Student: The target is a Mor transcription activator family protein from Methylobacter, with this sequence: MTTHLFELPSALIPDRLQQISSYCGQQTALVLLLNFPGVHVRIPKQPNPAHKLAELLGMLAFSKLCASYGDEIITIPRAAKAIRALRNQQILAGFATGKTQAALAMEYSLTQRQVNKICNNVAIDRQLDLFSS

The starting design is an 89-residue minibinder: MTREEMIKKILAFIDYELEGFKKGNPEPMFLFVLMGIDSEEAQKNFLEALREFVLSGEMSNIMLERLLEILEFDEEFREKFIKKEEENQ

The predicted pose of the binder on its target:
Amino acid sequence: MTTHLFELPSALIPDRLQQISSYCGQQTALVLLLNFPGVHVRIPKQPNPAHKLAELLGMLAFSKLCASYGDEIITIPRAAKAIRALRNQQILAGFATGKTQAALAMEYSLTQRQVNKICNNVAIDRQLDLFSS
Amino acid sequence: MTREEMIKKILAFIDYELEGFKKGNPEPMFLFVLMGIDSEEAQKNFLEALREFVLSGEMSNIMLERLLEILEFDEEFREKFIKKEEENQ
Repeated sequence: MTTHLFELPSALIPDRLQQISSYCGQQTALVLLLNFPGVHVRIPKQPNPAHKLAELLGMLAFSKLCASYGDEIITIPRAAKAIRALRNQQILAGFATGKTQAALAMEYSLTQRQVNKICNNVAIDRQLDLFSS
Repeated sequence: MTREEMIKKILAFIDYELEGFKKGNPEPMFLFVLMGIDSEEAQKNFLEALREFVLSGEMSNIMLERLLEILEFDEEFREKFIKKEEENQ
């Protein structure tokens, strides 16, 4: 049976990207994901051919996006952040089963300091991805 | 890595996943979670459409790089955790 290793906490689920996929098409959502990770993108009220989104999506897809989200700011998820969250969940599970932090660091190609921070997650660890590149 | 090399790797990834659907045992992909694609039929159709998009020449090098990064995470994660979990059960 396939595990649910790719289930994200609800706070990290990319609801807006999934909504865009449903309303405007999967390719539109994918293009946004790959061009604007972690970016706040303002969608204009009316599509104009000079806009960067017109170049990236074509005028048909851009028009659909404007019709659904005109005058809105859309925050595009950063895949790297979601990947790190999933990895951290697996590190915590491994630590709970008795793996050492040194073994986990080798397994996930992280430093022991990074693994120690993940395993000792406290309230200040809400500074998620402050130093992510 | 050249544009052609990236395209080759991405297509190999897609074709590997599509083979799983043909065998009736598709593997999970992180990209499906990001995109909210949760039925096997929709996942297969998405991969087929993605394959065509990659071949179309319309994806920039940055788009190909980021797509490949997501797909390589799936391969690495499956090798380390899904396979290990199955061995432990």

Where do they meet?

Tutor: Mostly along hydrophobic faces of the target's helices. Binder Met35 lies against target Gln26, Ala29 and Leu30, while binder helix 4 runs past target Leu34, Ala79 and Ile83. Binder Val33 hydrogen-bonds through its backbone to target Gln18. The structures and every judgment about binding are computed, with nothing measured.

Student: What do the binder mutations Phe30Tyr and Phe73Leu do? Phe30, in helix 2, touches target Phe6, Ala82, Ile83 and Leu86; Phe73, in helix 4, touches target Ile83.

Tutor: They are predicted to boost binding, and this variant becomes the parent sequence. Tyr30 keeps target Ile83 and Leu86 and hydrogen-bonds to Gln90, while Leu73 meets target Ala80 and Ile83. A hydroxyl may suit the patch's polar rim, but either mutation could be responsible.

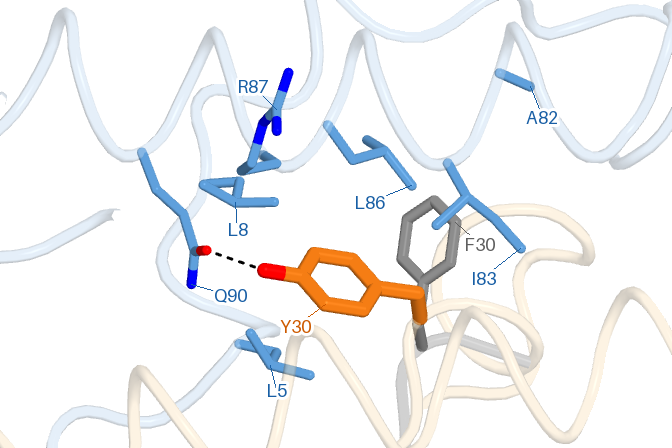
Phe30Tyr near target Ile83, Leu86 and Gln90, with the old side chain gray, the new one orange and target residues blue. Each close-up shows one of several predicted models, with close polar atoms joined by dashes; the text follows the consensus of the predictions, so the two can differ.

Student: And Val33Ile, Gly36Pro and Phe81Tyr? Val33 rests on target Phe6 and Leu86, loop residue Gly36 grazes target Gln18, and Phe81, in helix 5, meets target Gln90.

Tutor: This variant scores below the parent. Pro36 leans on target Gln18 and Tyr81 brushes target Met1, but Ile33 loses valine's packing and backbone hydrogen bond. The larger branch may fit poorly.

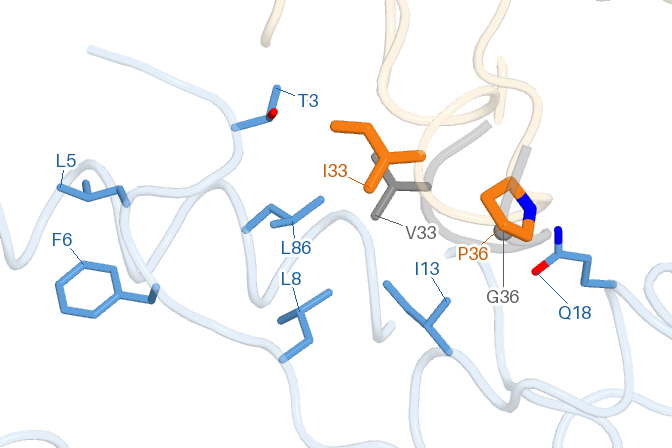
Val33Ile and Gly36Pro near target Phe6, Ile13 and Gln18.

Student: What about Phe81Tyr with Gly36Val and Ile70Val? Ile70, in helix 4, covers target Ala79.

Tutor: That is expected to hurt. Tyr81 reaches target Leu5 and Tyr108, and Val36 meets target Gln18, but the shorter Val70 only skims the surface. Binder Val33 also loses its hydrogen bond, perhaps because a side chain at 36 disturbs the neighboring backbone.

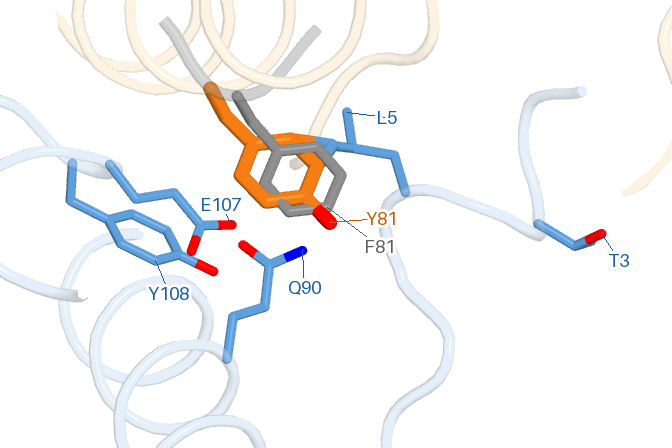
Phe81Tyr near target Leu5, Gln90 and Tyr108.

Student: How about Gln43Lys, Leu73Ile and Glu85Gln? Only Leu73 has lasting contacts, with target Ala80 and Ile83.

Tutor: The variant scores level with the parent, which stays. The binder repositions, and Ile73 trades target Ala80 for Arg84, plausibly an even exchange. The other two remain off the interface.

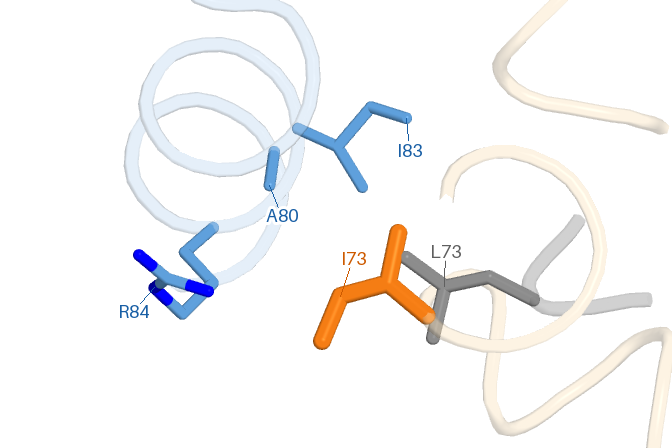
Leu73Ile beside target Ala80, Ile83 and Arg84.

Student: What of Met29Trp, Tyr30Phe and Lys84Phe? Met29 makes no regular contact, Tyr30 bonds to target Gln90, and Lys84 touches target Glu107.

Tutor: Together they are predicted to be harmless, without displacing the parent. Phe30 contacts target Leu5 and Ile83, Phe84 finds target Ala93, and Trp29 stays clear. The hydroxyl's bond seems dispensable, unless the new packing compensates.

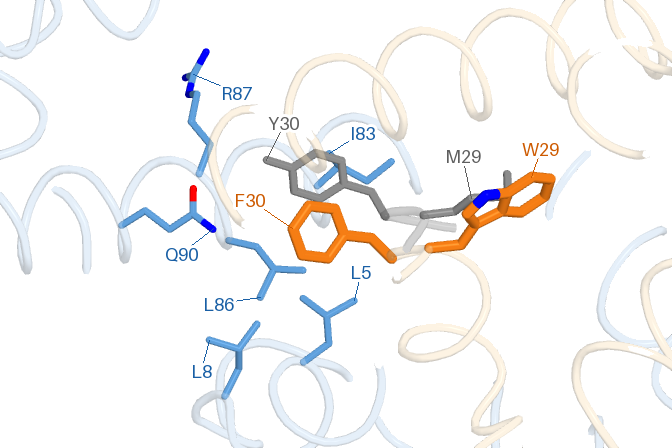
Tyr30Phe and Met29Trp near target Leu5, Ile83 and Gln90.

Student: Suppose we take Val33Pro and Leu73Ala, changing the residues against target Phe6 and Leu86, and Ala80 and Ile83, respectively?

Tutor: They are predicted to diminish binding. Pro33 keeps the backbone bond but loses the packing. Ala73 still touches the target, yet binder Phe77 leaves target Ile83 and Arg84. A new salt bridge from binder Glu76 to target Arg87 apparently cannot replace the hydrophobic cover.

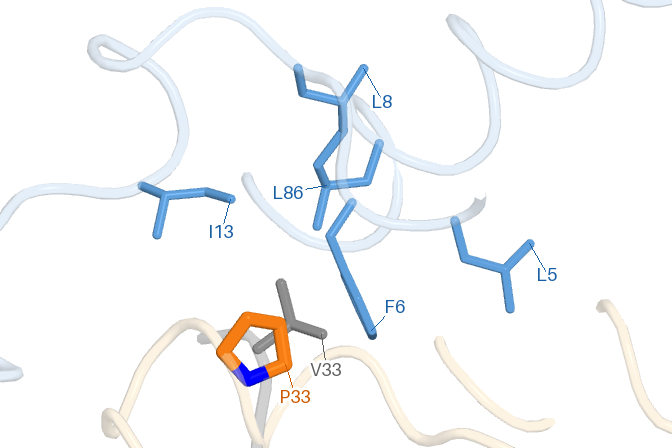
Val33Pro near target Phe6, Leu8 and Leu86.

Student: And Gly36Asn with Phe77Glu? Gly36 is beside target Gln18, and Phe77 spans target Ile83, Arg84 and Arg87.

Tutor: The pair is predicted to destabilize the complex. Asn36 touches target Gln18, but Glu77 finds no stable partner and the binder moves. Arginines have long carbon stems, which may favor a ring lying across them over an opposite charge.

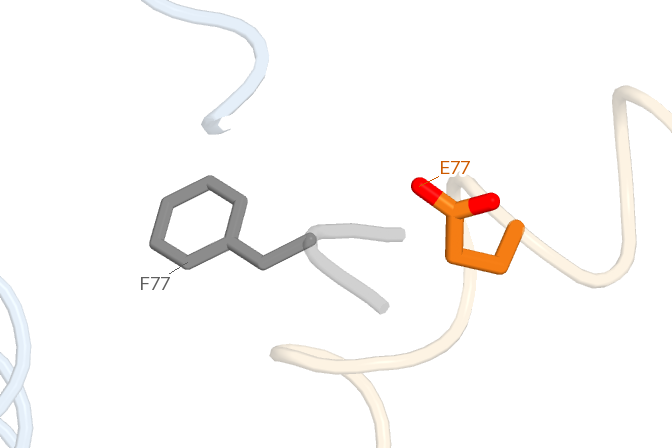
Phe77Glu, with the old binder overlaid on the new pose and no target residue near enough to draw.

Student: What happens with Lys80Leu and Glu85Asp? Loop residue Lys80 brushes target Ser109, and Glu85 has no lasting partner.

Tutor: The prediction is essentially unchanged, so the parent stays. The binder settles differently, with Leu80 grazing target Ile83 and Gln90 and Asp85 still unengaged. Neither position seems to contribute much in this parent.

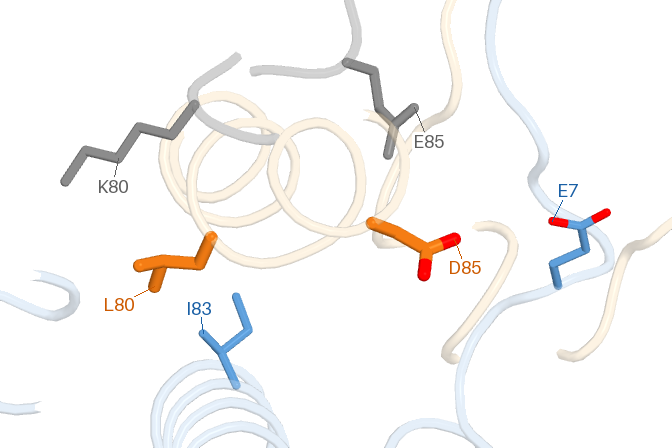
Lys80Leu and Glu85Asp near target Glu7 and Ile83, with the old binder overlaid on the new pose.

Student: What about Ile37Thr, Phe77Tyr and Lys84Pro? Ile37 touches target Gln26, Phe77 the Ile83 patch, and Lys84 target Glu107.

Tutor: They are predicted to be neutral, and aren't kept. Thr37 holds its contact and Pro84 loses its own. Tyr77 preserves the ring's packing and hydrogen-bonds to target Arg84, suggesting that either aromatic residue fits.

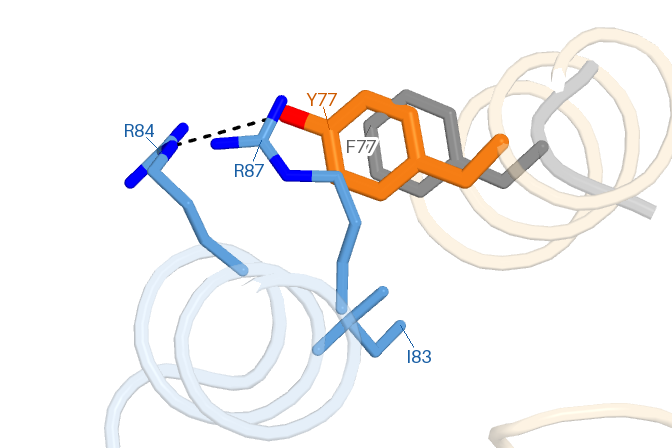
Phe77Tyr beside target Ile83, Arg84 and Arg87.

Student: And Val33Thr, Leu34Met and Leu73Met? Binder Leu34 sits against target Leu17, Ala79 and Ala82, and the other two also cover hydrophobic surface.

Tutor: These are expected to hurt. Thr33 loses target Leu86, Met34 trades target Leu17 and Ala82 for Leu33, and Met73 swaps target Ala80 for Arg84. Binder Tyr30's hydrogen bond and some Phe77 packing also vanish. Polar threonine and flexible methionines may fit less snugly.

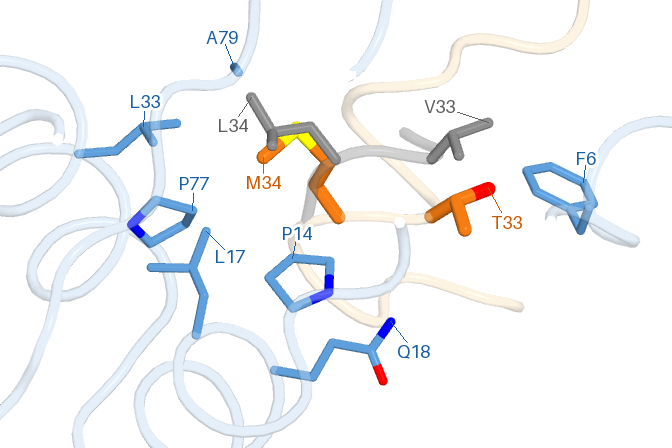
Leu34Met and Val33Thr near target Phe6, Leu17, Leu33 and Ala79.

Student: How do Phe77Ile and Phe81Tyr fare, replacing the rings by the target's arginines and Gln90?

Tutor: They score about even with the parent, which remains. Ile77 keeps only target Arg87, and Tyr81 meets target Glu107. Position 77 may therefore need hydrophobic bulk more than a ring specifically.

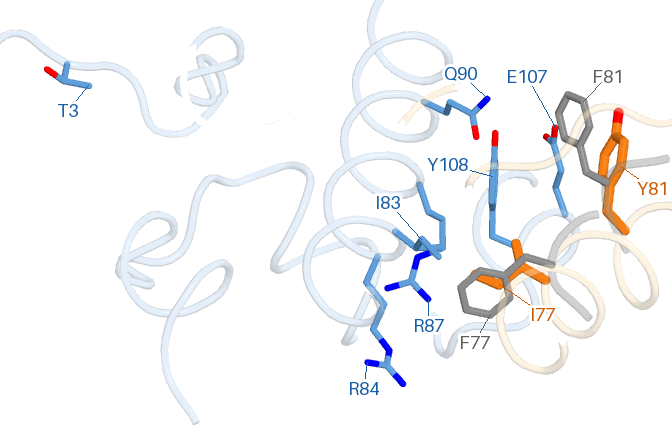
Phe77Ile and Phe81Tyr near target Ile83, Arg87 and Glu107.

Student: What of Pro28Asp, Gln43Asn and Ile70Thr? Pro28 touches target Leu5, Gln43 is off the interface, and Ile70 covers target Ala79.

Tutor: They are predicted to be harmless, leaving the parent in place. Asp28 hydrogen-bonds to target His4 and touches Phe6, possibly offsetting the faint contact of Thr70. Asn43 stays uninvolved.

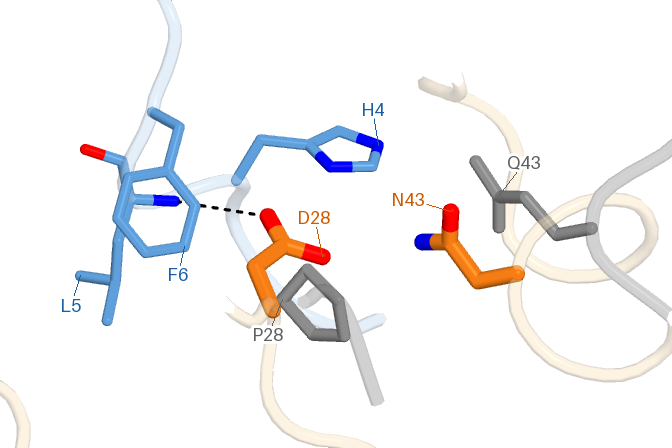
Pro28Asp and Gln43Asn, with target His4, Leu5 and Phe6.

Student: And Phe32His, Met35Ser and Glu69Gln? Phe32 has no regular target partner, and Glu69 grazes target Ala80. Met35 lies on target Gln26, Ala29 and Leu30, its backbone bonded to Ser21.

Tutor: This variant scores far below the parent. Its placement is too uncertain to read contacts from. Serine probably leaves methionine's hydrophobic niche empty, although His32 could also upset the binder's own fold.

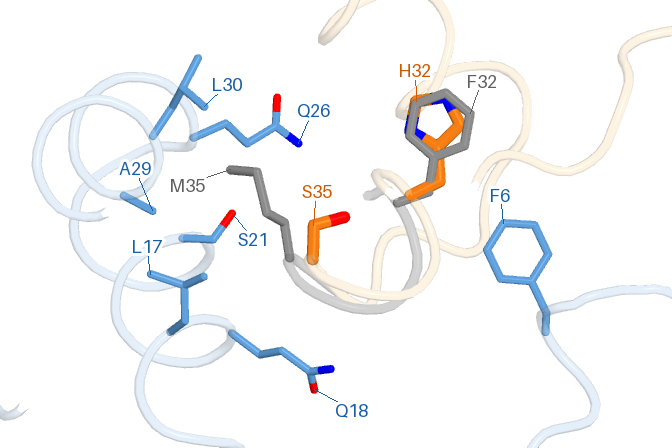
Met35Ser and Phe32His overlaid on the parent's pose, near target Ser21, Gln26, Ala29 and Leu30.

Student: What about Val33Pro with Arg66Asn and Glu85Gln? Arg66, in helix 4, bonds to target Leu34's backbone and touches both it and Pro37.

Tutor: The combination is predicted to be harmful. Asn66 keeps that bond but misses target Pro37, Pro33 retains target Phe6 but loses Leu86, and Gln85 remains unpaired. Both hydrogen bonds survive, so lost packing is a likelier cause.

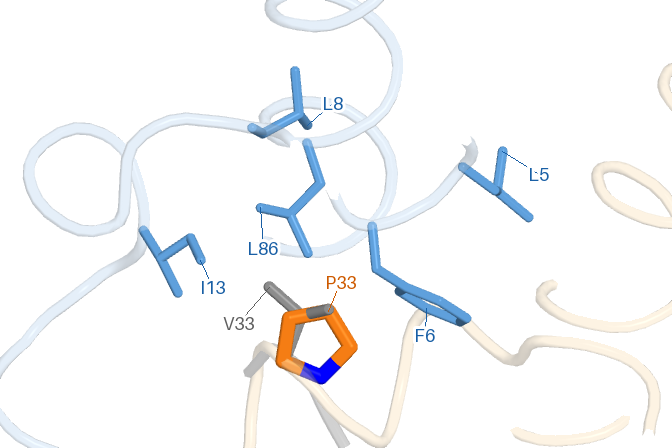
Val33Pro beside target Leu5, Phe6 and Leu86.

Student: And Tyr30Leu with Leu67Tyr? Tyr30 covers target Ile83, Leu86 and Gln90, and Leu67 touches target Leu34.

Tutor: They are predicted to diminish binding. Tyr67 keeps its partner, while Leu30 touches only target Ile83 and Arg87, and binder Phe77 loses its patch. A ring at 30 may support this region, though the bulkier Tyr67 could instead displace helix 4.

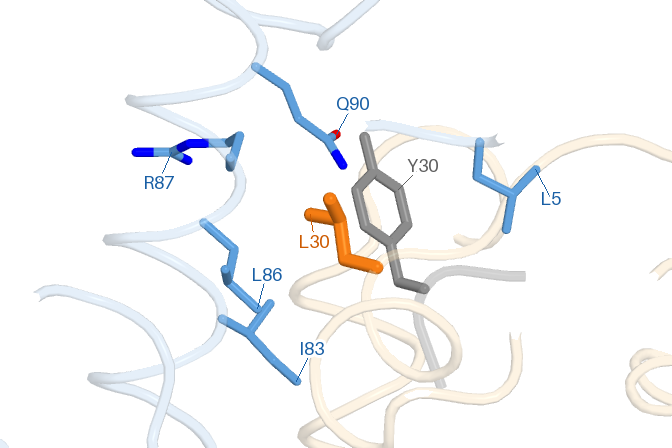
Tyr30Leu near target Ile83, Leu86, Arg87 and Gln90.

Student: What do Leu34Ile, Glu79Met and Phe81Tyr do? Binder Leu34 meets target Leu17, Ala79 and Ala82, loop residue Glu79 has no lasting contact, and Phe81 touches target Gln90.

Tutor: They are predicted to stabilize the complex, and all three enter the parent sequence. Ile34 sits against target Ala82 and Leu86, Met79 reaches target Glu107 and Tyr108, and binder Lys80 forms a backbone-to-backbone hydrogen bond with target Glu107. Replacing an acid with methionine may let the loop approach that acidic residue. Tyr81 makes no stable contact, but no mutation is tested alone.

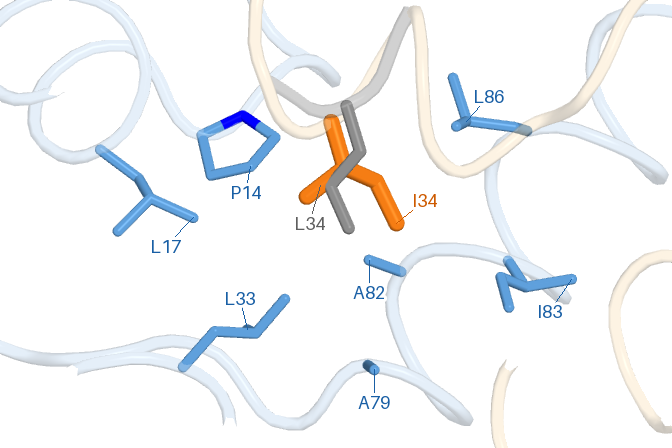
Leu34Ile near target Leu17, Ala79, Ala82 and Leu86.

Student: How about Val33Gln, Arg66Tyr and Met79Trp? The old residues touch target Phe6 and Leu86, Leu34 and Pro37, and Glu107 and Tyr108, respectively.

Tutor: The variant scores below the new parent. Gln33 bonds to the target's backbone at Phe6 and Leu8, and Tyr66 at Ala79 and Ala80. However, the binder reorients, Trp79 disengages, and binder Tyr30 loses target Arg87 and Gln90. The new bonds apparently don't repay those losses.

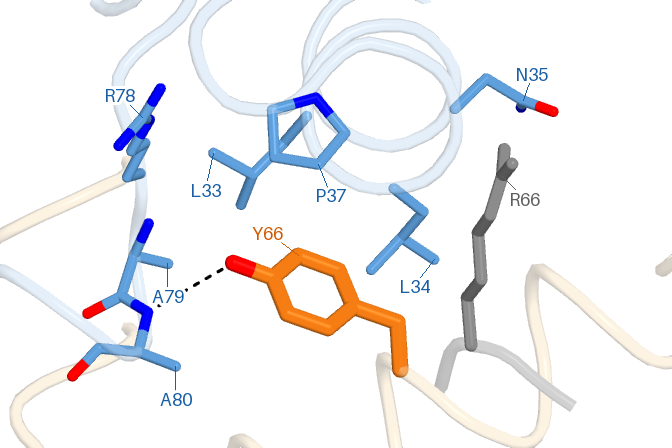
Arg66Tyr near target Leu34, Pro37, Ala79 and Ala80.

Student: And Leu73Phe with Met79Phe? Leu73 covers target Ala80 and Ile83, and Met79 is against target Glu107 and Tyr108.

Tutor: That is expected to hurt. Phe73 keeps the same partners, but Phe79 only brushes target Glu107. Like tryptophan, this rigid ring may fail to follow a surface that flexible methionine can.

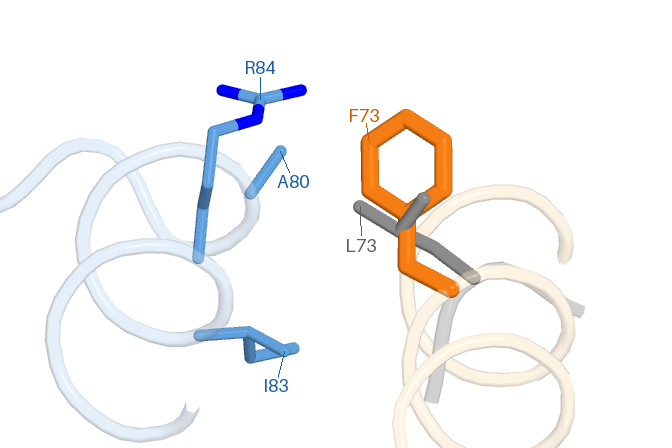
Leu73Phe beside target Ala80, Ile83 and Arg84.

Student: What of Glu40Asp and Lys80Arg? Glu40 grazes target Met1, and Lys80 lies against target Glu107, backbone bonded to backbone.

Tutor: They are predicted to destabilize the complex. Asp40 loses its faint contact, Arg80 loses the backbone bond, and binder Met79 leaves target Glu107 and Tyr108. Despite keeping the charge, arginine's broader tip may unseat the loop.

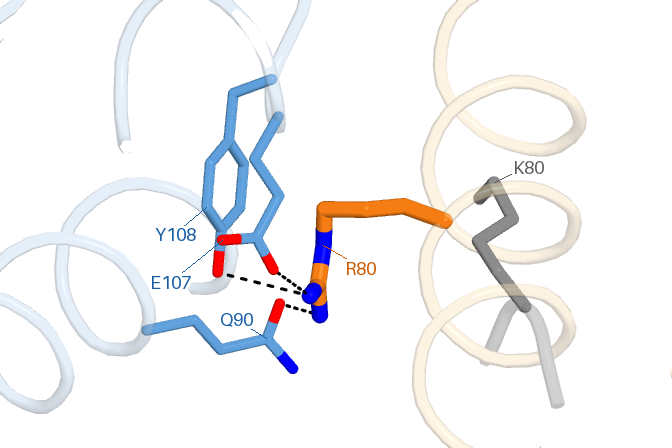
Lys80Arg near target Gln90, Glu107 and Tyr108, with the old binder overlaid on the new pose.

Student: Which design is best overall?

Tutor: The one carrying Phe30Tyr, Leu34Ile, Phe73Leu, Glu79Met and Phe81Tyr, which scores far above the start and has a confidently predicted interface: MTREEMIKKILAFIDYELEGFKKGNPEPMYLFVIMGIDSEEAQKNFLEALREFVLSGEMSNIMLERLLEILELDEEFRMKYIKKEEENQ

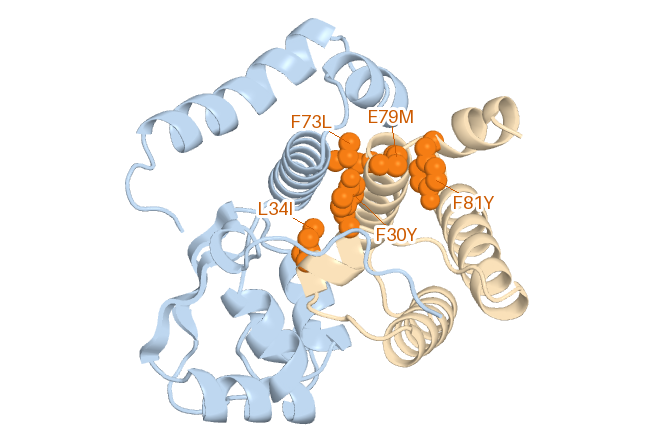
The final complex, with the target pale blue, the binder pale orange and side chains changed from the start as orange spheres.

Student: So what does this target want from a binder?

Tutor: The predictions favor close hydrophobic packing with a few backbone hydrogen bonds, though grouped mutations leave individual credit uncertain. In binder helix 2, they favor a ring at 30 over target Ile83 and Leu86, valine at 33, isoleucine at 34, and methionine at 35 against target Ala29 and Leu30. In helix 4, they favor long Arg66 across target Leu34 and Pro37, leucine or isoleucine at 73, and a sizable hydrophobic residue at 77. Binder Met79 and Lys80 extend the interface to target Glu107 and Tyr108.

They disfavor variants that replace binder Val33 or Gly36, shrink Met35 to serine, or put an acid at 77, a ring at 79 or arginine at 80. Extra polar bonds are not expected to help when they come at the cost of packing.